Student: A methionine sits on a target helix in the middle of this site, with a histidine on a loop nearby. The protein is PTS sugar transporter subunit IIB from Brachyspira.

Target sequence: MGLFGNKEKQKANNDKNIKTISIITICGNGLGSSLMLATNIKKLCEEAGIKNVNVEAKDFSGAKQSEADLYVSVEEFTSQLNVDYSKIIAVKNYHKKSDLKDSKLLEAINNLRNNN

Starting minibinder: RRRFRRLLYRFFRRHPNLPRRVRDFLEFMFNIFEDDLEDGEDVDDIVDNFRRVARLYARRFKQNPEEYLDVLIEFIDLLYDEYKKLRKAQ

Predicted structure:
Amino acid sequence: MGLFGNKEKQKANNDKNIKTISIITICGNGLGSSLMLATNIKKLCEEAGIKNVNVEAKDFSGAKQSEADLYVSVEEFTSQLNVDYSKIIAVKNYHKKSDLKDSKLLEAINNLRNNN
Amino acid sequence: RRRFRRLLYRFFRRHPNLPRRVRDFLEFMFNIFEDDLEDGEDVDDIVDNFRRVARLYARRFKQNPEEYLDVLIEFIDLLYDEYKKLRKAQ
Repeated sequence: MGLFGNKEKQKANNDKNIKTISIITICGNGLGSSLMLATNIKKLCEEAGIKNVNVEAKDFSGAKQSEADLYVSVEEFTSQLNVDYSKIIAVKNYHKKSDLKDSKLLEAINNLRNNN
Repeated sequence: RRRFRRLLYRFFRRHPNLPRRVRDFLEFMFNIFEDDLEDGEDVDDIVDNFRRVARLYARRFKQNPEEYLDVLIEFIDLLYDEYKKLRKAQ
């Protein structure tokens, strides 16, 4: 039986055409903080088995000119974004992986994958 | 604490013509190095992560990305070597 578990195939035909989730990380300048955050997000997604995620680091000016599914940064910048609140993920720190795990990032990714 | 900060100052003196963006990035790495060590992170993991970020950062320069990468790696190696010296002094 190739249907071992309907739960492993909740969206059976969607696995081959999974939409890429675009994530922007944001810092003030220098890009070091947002690059660190982007690297940690990529690692977290890889460890969780989450596929088709594109993560780009930007400064605040570049982030305002961009459109993405999720915007991840510290409160200094997330409080200034003019986008739907559901797309904004606040972390306490750029470089601590535990702050990403405690944030709403994984929940938001799951919601995007499960919602039509 | 003060010992790693002296490394940062000496490094800036050895590289007086670094663009401000690069100096800011080095100071960011330095601050994270100290913070992660205080939290008990494994120094090998810290340094490996720093090397990954440095490669991504250096690729954003249109001119001389390899030269900037070399500067960043040099700093990372200085931090790691100073940490190793402190452990051997026991």

How do they meet?

Tutor: All structures and outcomes here are computed predictions, with no binding measured. That methionine, target M36, touches binder F28 on helix 2 and F50 and V53 on helix 3. Binder I32 meets the histidine, H95, while binder D35, D36 and D39 pair with target K96. Each round is compared with the best design so far, the reference.

Student: What does F25Y+F28Y do on helix 2?

Tutor: Predicted affinity decreases. Both phenylalanines lie against target G32, and F28 also reaches target S33 and M36. With tyrosines, the binder has no reliable placement. The added hydroxyls may be hard to bury, but neither can be blamed individually.

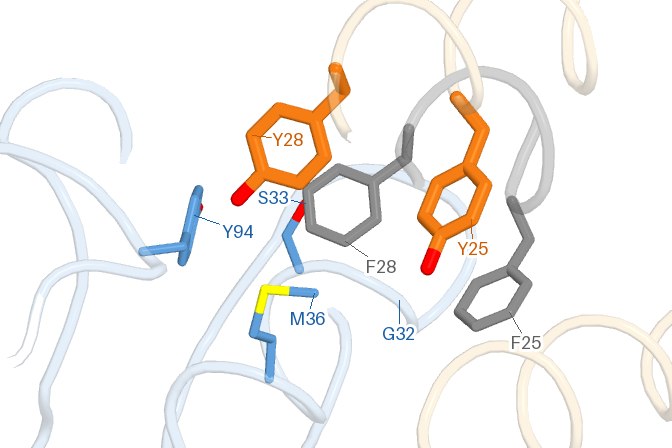
F25Y+F28Y near target G32, S33, M36 and Y94, with old side chains gray, new ones orange and target residues blue. The close-ups each come from a single predicted structure, whose polar contacts are dashed; only those that persist from model to model count as bonds in the text.

Student: And R21Q, on the same helix?

Tutor: Predicted affinity is about the same. Neither arginine nor glutamine keeps in contact with the target, so the charge seems unimportant here. The reference stays.

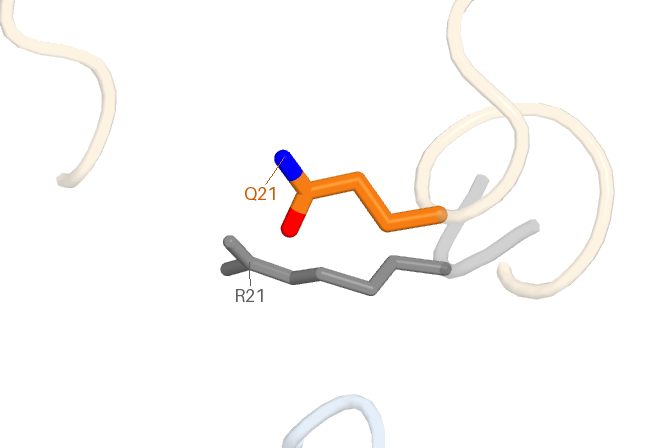
R21Q, with no target residue near enough to draw.

Student: What about D39Y, at the far end of helix 2?

Tutor: It decreases predicted affinity. The aspartate forms a salt bridge with target K96, which a neutral tyrosine cannot replace. That is a plausible cause, though the new complex is too uncertain to inspect.

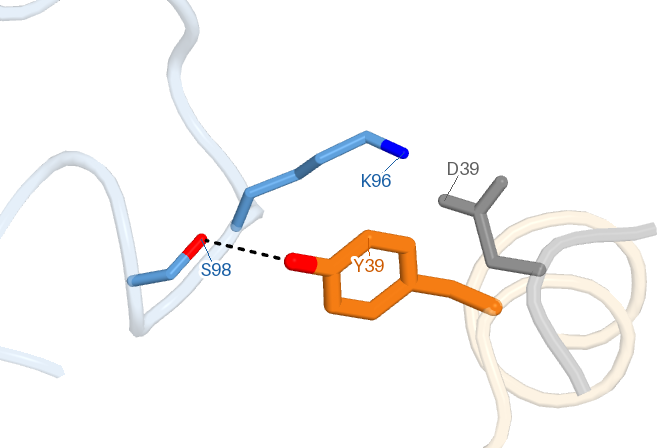
D39Y beside target K96 and S98.

Student: How does F28V+D39N fare?

Tutor: Predicted affinity decreases, and no dependable binding mode emerges. Valine may be too short for the phenylalanine's place against target G32, S33 and M36, while asparagine lacks the charge that pairs with target K96. Either could be responsible.

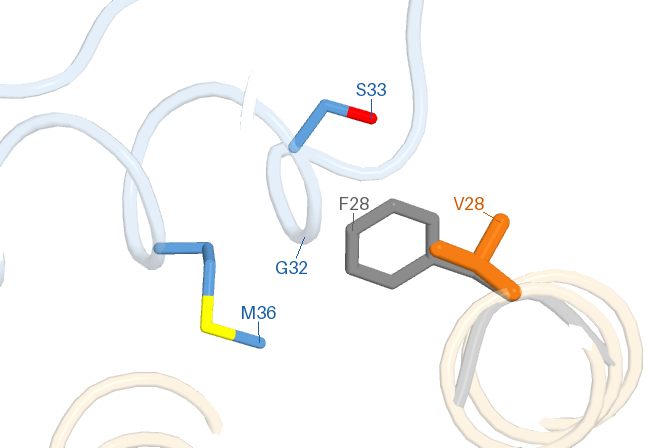
F28V, with the variant laid onto the earlier design's pose, near target G32, S33 and M36.

Student: What happens with R60K on helix 3?

Tutor: There is little change in predicted affinity. Lysine keeps the arginine's contact with target L31 but drops its hydrogen bond to the backbone of target A57, suggesting that this bond adds little. Arginine is retained.

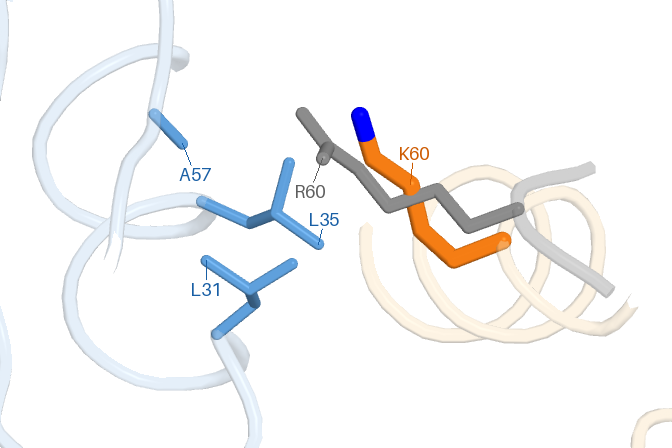
R60K with target L31, L35 and A57.

Student: And F28L?

Tutor: Predicted affinity increases. Leucine touches only target G32, giving up the ring's contacts with target S33 and M36, while binder V53 gains target T39. A smaller, still hydrophobic side chain may let the helices settle differently. This becomes the reference.

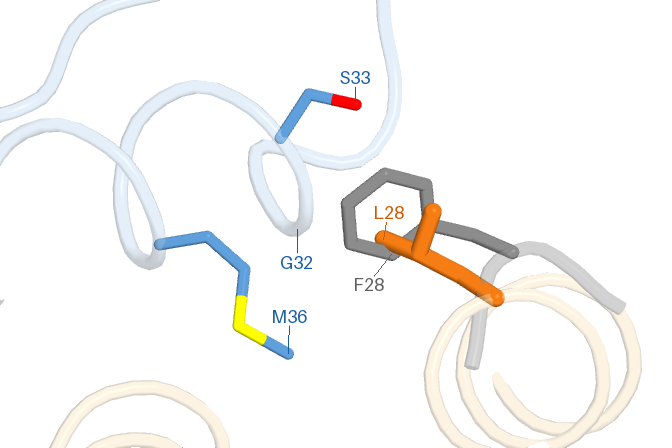
F28L beside target G32, S33 and M36.

Student: What comes of D36N+V71I?

Tutor: Predicted affinity holds roughly level, so neither is kept. In the reference, binder D36 only grazes target H95 and K96. Asparagine hydrogen-bonds to that histidine, but binder D35 loses its bonds to both residues, so gains and losses may cancel. Position 71, on helix 4, has no lasting target contact either way.

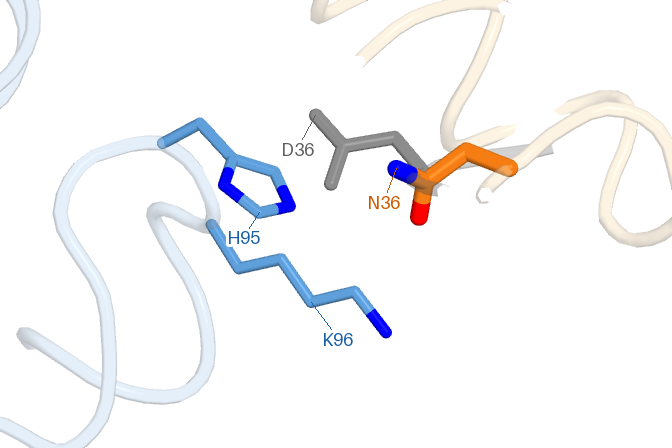
D36N near target H95 and K96, with the old binder laid onto the new pose.

Student: What does Y57V do on helix 3?

Tutor: The substitution decreases predicted affinity. Tyrosine rests against target L35, a hydrophobic partner that valine probably cannot reach as well. The variant's position on the target is unresolved.

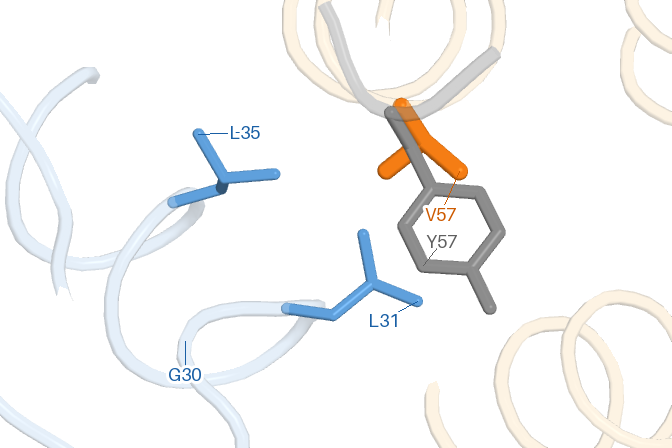
Y57V near target G30, L31 and L35.

Student: How about I32A+D36N on helix 2?

Tutor: Predicted affinity increases greatly, and both enter the reference. Alanine keeps the isoleucine's contacts with target M36 and H95. Where aspartate only skimmed the target loop, asparagine hydrogen-bonds to the backbone of target H95 and K97. Binder L28 also shifts from target G32 to M36 and H95.

Perhaps alanine lets the helix approach closely enough for the amide, which can both donate and accept hydrogen bonds, to reach that backbone. D36N brings no gain alongside V71I, which suggests that alanine matters, but I32A is not tested alone.

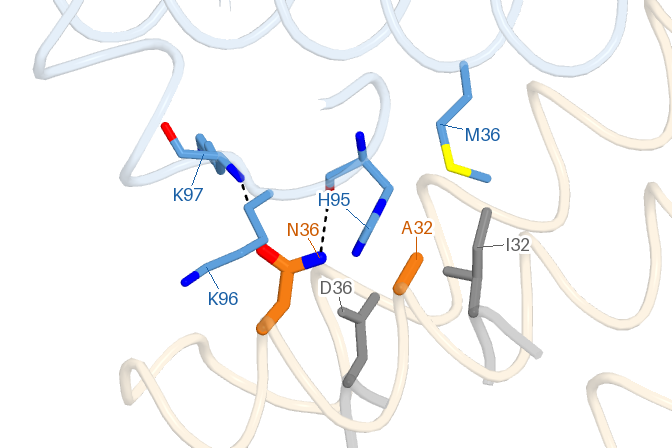
I32A+D36N with target M36, H95, K96 and K97.

Student: And A32Y+D39N?

Tutor: A large decrease in predicted affinity follows, with no trustworthy pose. Tyrosine probably crowds the space where alanine meets target M36 and H95. Asparagine also removes the charge of an aspartate that pairs with target K96 and hydrogen-bonds to target S98. The two effects cannot be separated.

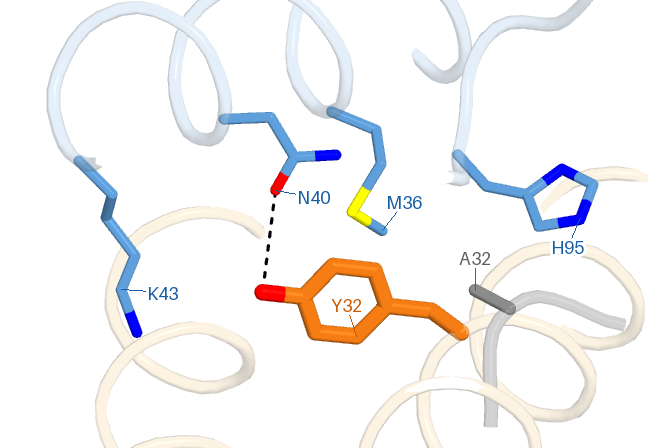
A32Y near target M36, N40, K43 and H95.

Student: What is the result of N36W?

Tutor: Predicted affinity decreases sharply. Tryptophan lies against target M36, H95 and K97 and keeps the backbone bond to H95, but loses the one to K97. Binder D39 also lets go of target K96 and S98. The bulky ring seems to disrupt a polar network worth more than the added packing.

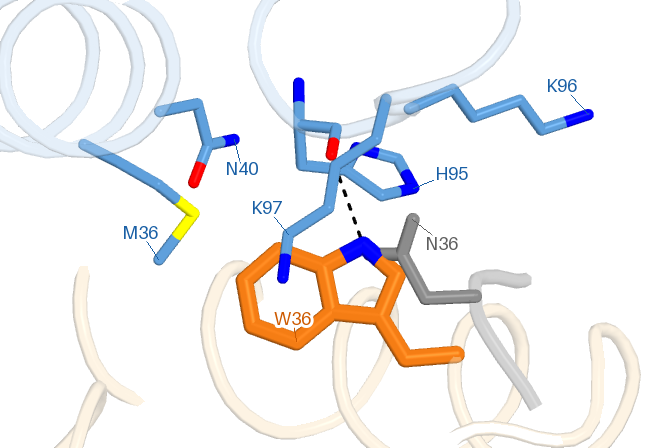
N36W among target M36, N40, H95, K96 and K97.

Student: What about N49V on helix 3?

Tutor: This one increases predicted affinity and is carried forward. A hydrogen bond to target N40 gives way to contact with target T39, whose methyl group suits valine. Binder D45 and D48 gain salt bridges to target K43, which may help, although D45 also approaches the like-charged target E47.

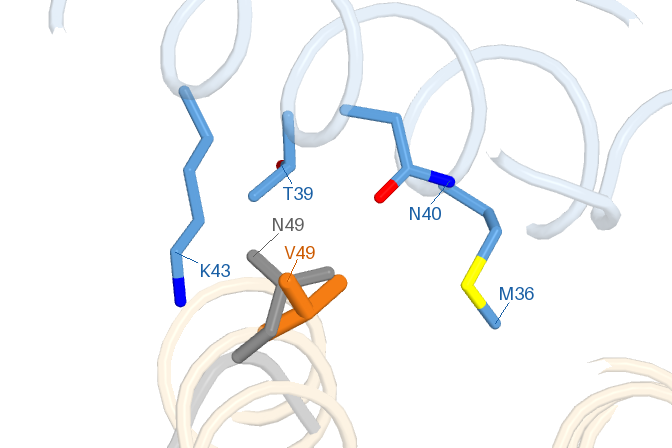
N49V with target M36, T39, N40 and K43.

Student: How does F25Q+D45Y compare?

Tutor: Predicted affinity hardly moves, and the reference stands. On helix 3, tyrosine trades the salt bridge with target K43 for hydrogen bonds to target N40 and broader packing. However, glutamine only brushes target G32, and binder N36 loses its bonds to the target backbone. These changes may offset each other.

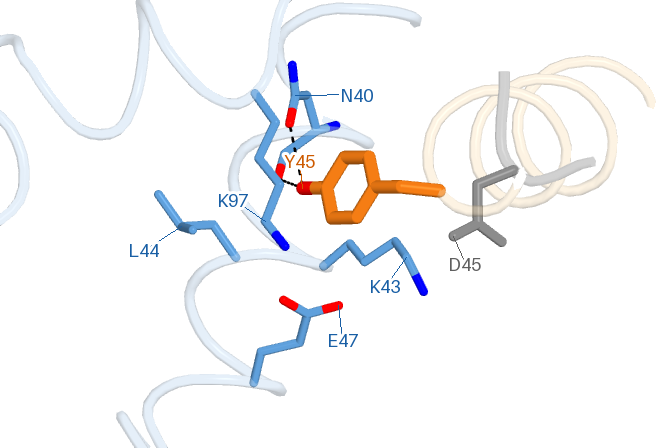
D45Y near target N40, K43, L44, E47 and K97.

Student: And N31D on helix 2?

Tutor: It leaves predicted affinity essentially unchanged and is not kept. Both side chains make only glancing contact with target H95, so the new charge apparently finds no useful partner.

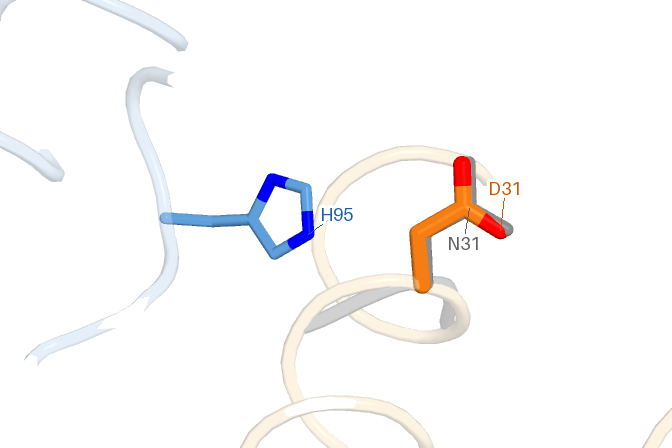
N31D beside target H95.

Student: What does V49Y+R60W do?

Tutor: Predicted affinity decreases greatly. Tyrosine reaches beyond target T39 to bond with target M36 and N40, and tryptophan adds target G30 to the contact with L31. Yet binder L28 loses target H95, and binder N36 loses its backbone bonds. Extra bulk on helix 3 may pull helix 2 out of position.

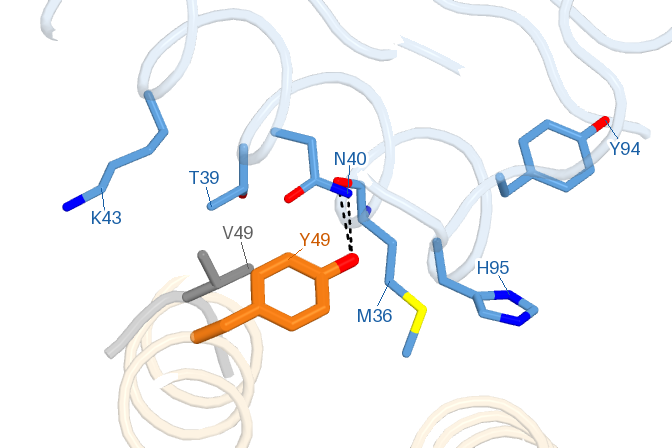
V49Y among target M36, T39, N40, K43, Y94 and H95.

Student: What about V53I, also on helix 3?

Tutor: Here predicted affinity decreases. Valine touches target L35, M36 and T39. Isoleucine loses the first of these, and binder F50 comes away from target M36. Even one more carbon may be too much for this spot.

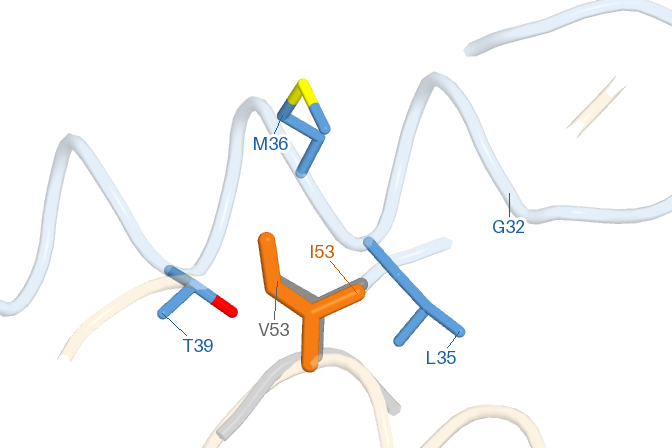
V53I with target G32, L35, M36 and T39.

Student: And L28S on helix 2?

Tutor: The decrease in predicted affinity is large. Leucine spans target S33, M36 and H95, whereas serine scarcely reaches the methionine. A small polar group probably leaves that surface poorly covered.

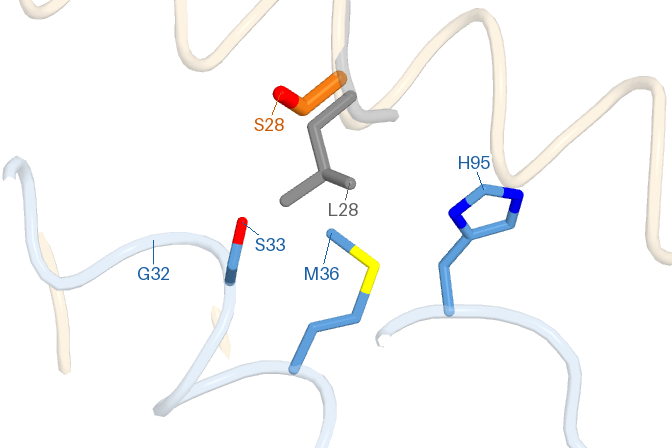
L28S near target G32, S33, M36 and H95.

Student: How does F25L+N31I fare?

Tutor: Predicted affinity increases, and the pair joins the reference. Leucine preserves the contact with target G32, isoleucine settles against target H95 where asparagine only grazed it, and binder A32 regains target M36. Better nonpolar cover of the histidine is a reasonable explanation, but neither substitution is tested alone.

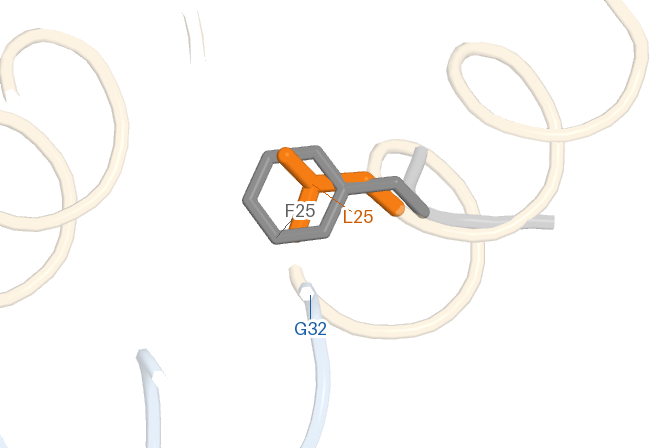
F25L beside target G32.

Student: Which design is best overall?

Tutor: The one carrying F25L+F28L+N31I+I32A+D36N+N49V. Its predicted affinity is far above the start's, and its interface is modelled with confidence.

Final sequence: RRRFRRLLYRFFRRHPNLPRRVRDLLELMFIAFEDNLEDGEDVDDIVDVFRRVARLYARRFKQNPEEYLDVLIEFIDLLYDEYKKLRKAQ

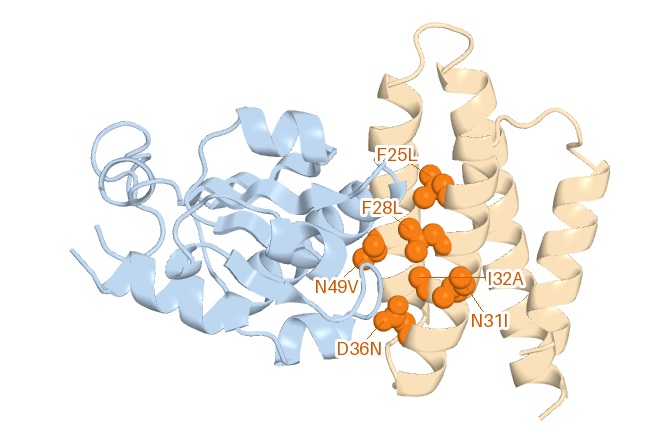
The final complex, with the target pale blue, the binder pale orange and side chains that differ from the start as orange spheres.

Student: So what does this target want from a binder?

Tutor: The predictions favor modestly sized nonpolar side chains on helix 2, facing target G32, M36 and H95: leucines at 25 and 28, isoleucine at 31 and alanine at 32. On helix 3, they favor valines at 49 and 53 against target T39, with binder Y57 reaching target L35. The preferred polar contacts are an amide at binder 36 for the backbone of target H95 and K97, and an acid at binder 39 for target K96.

They disfavor serine at binder 28, valine at 57, isoleucine at 53 and aromatic rings at 36 or 39. Tyrosine at 32 or 49 is also suspect, though seen only in paired substitutions. Added contacts tend not to raise predicted affinity when they cost the bonds around the target's histidine loop.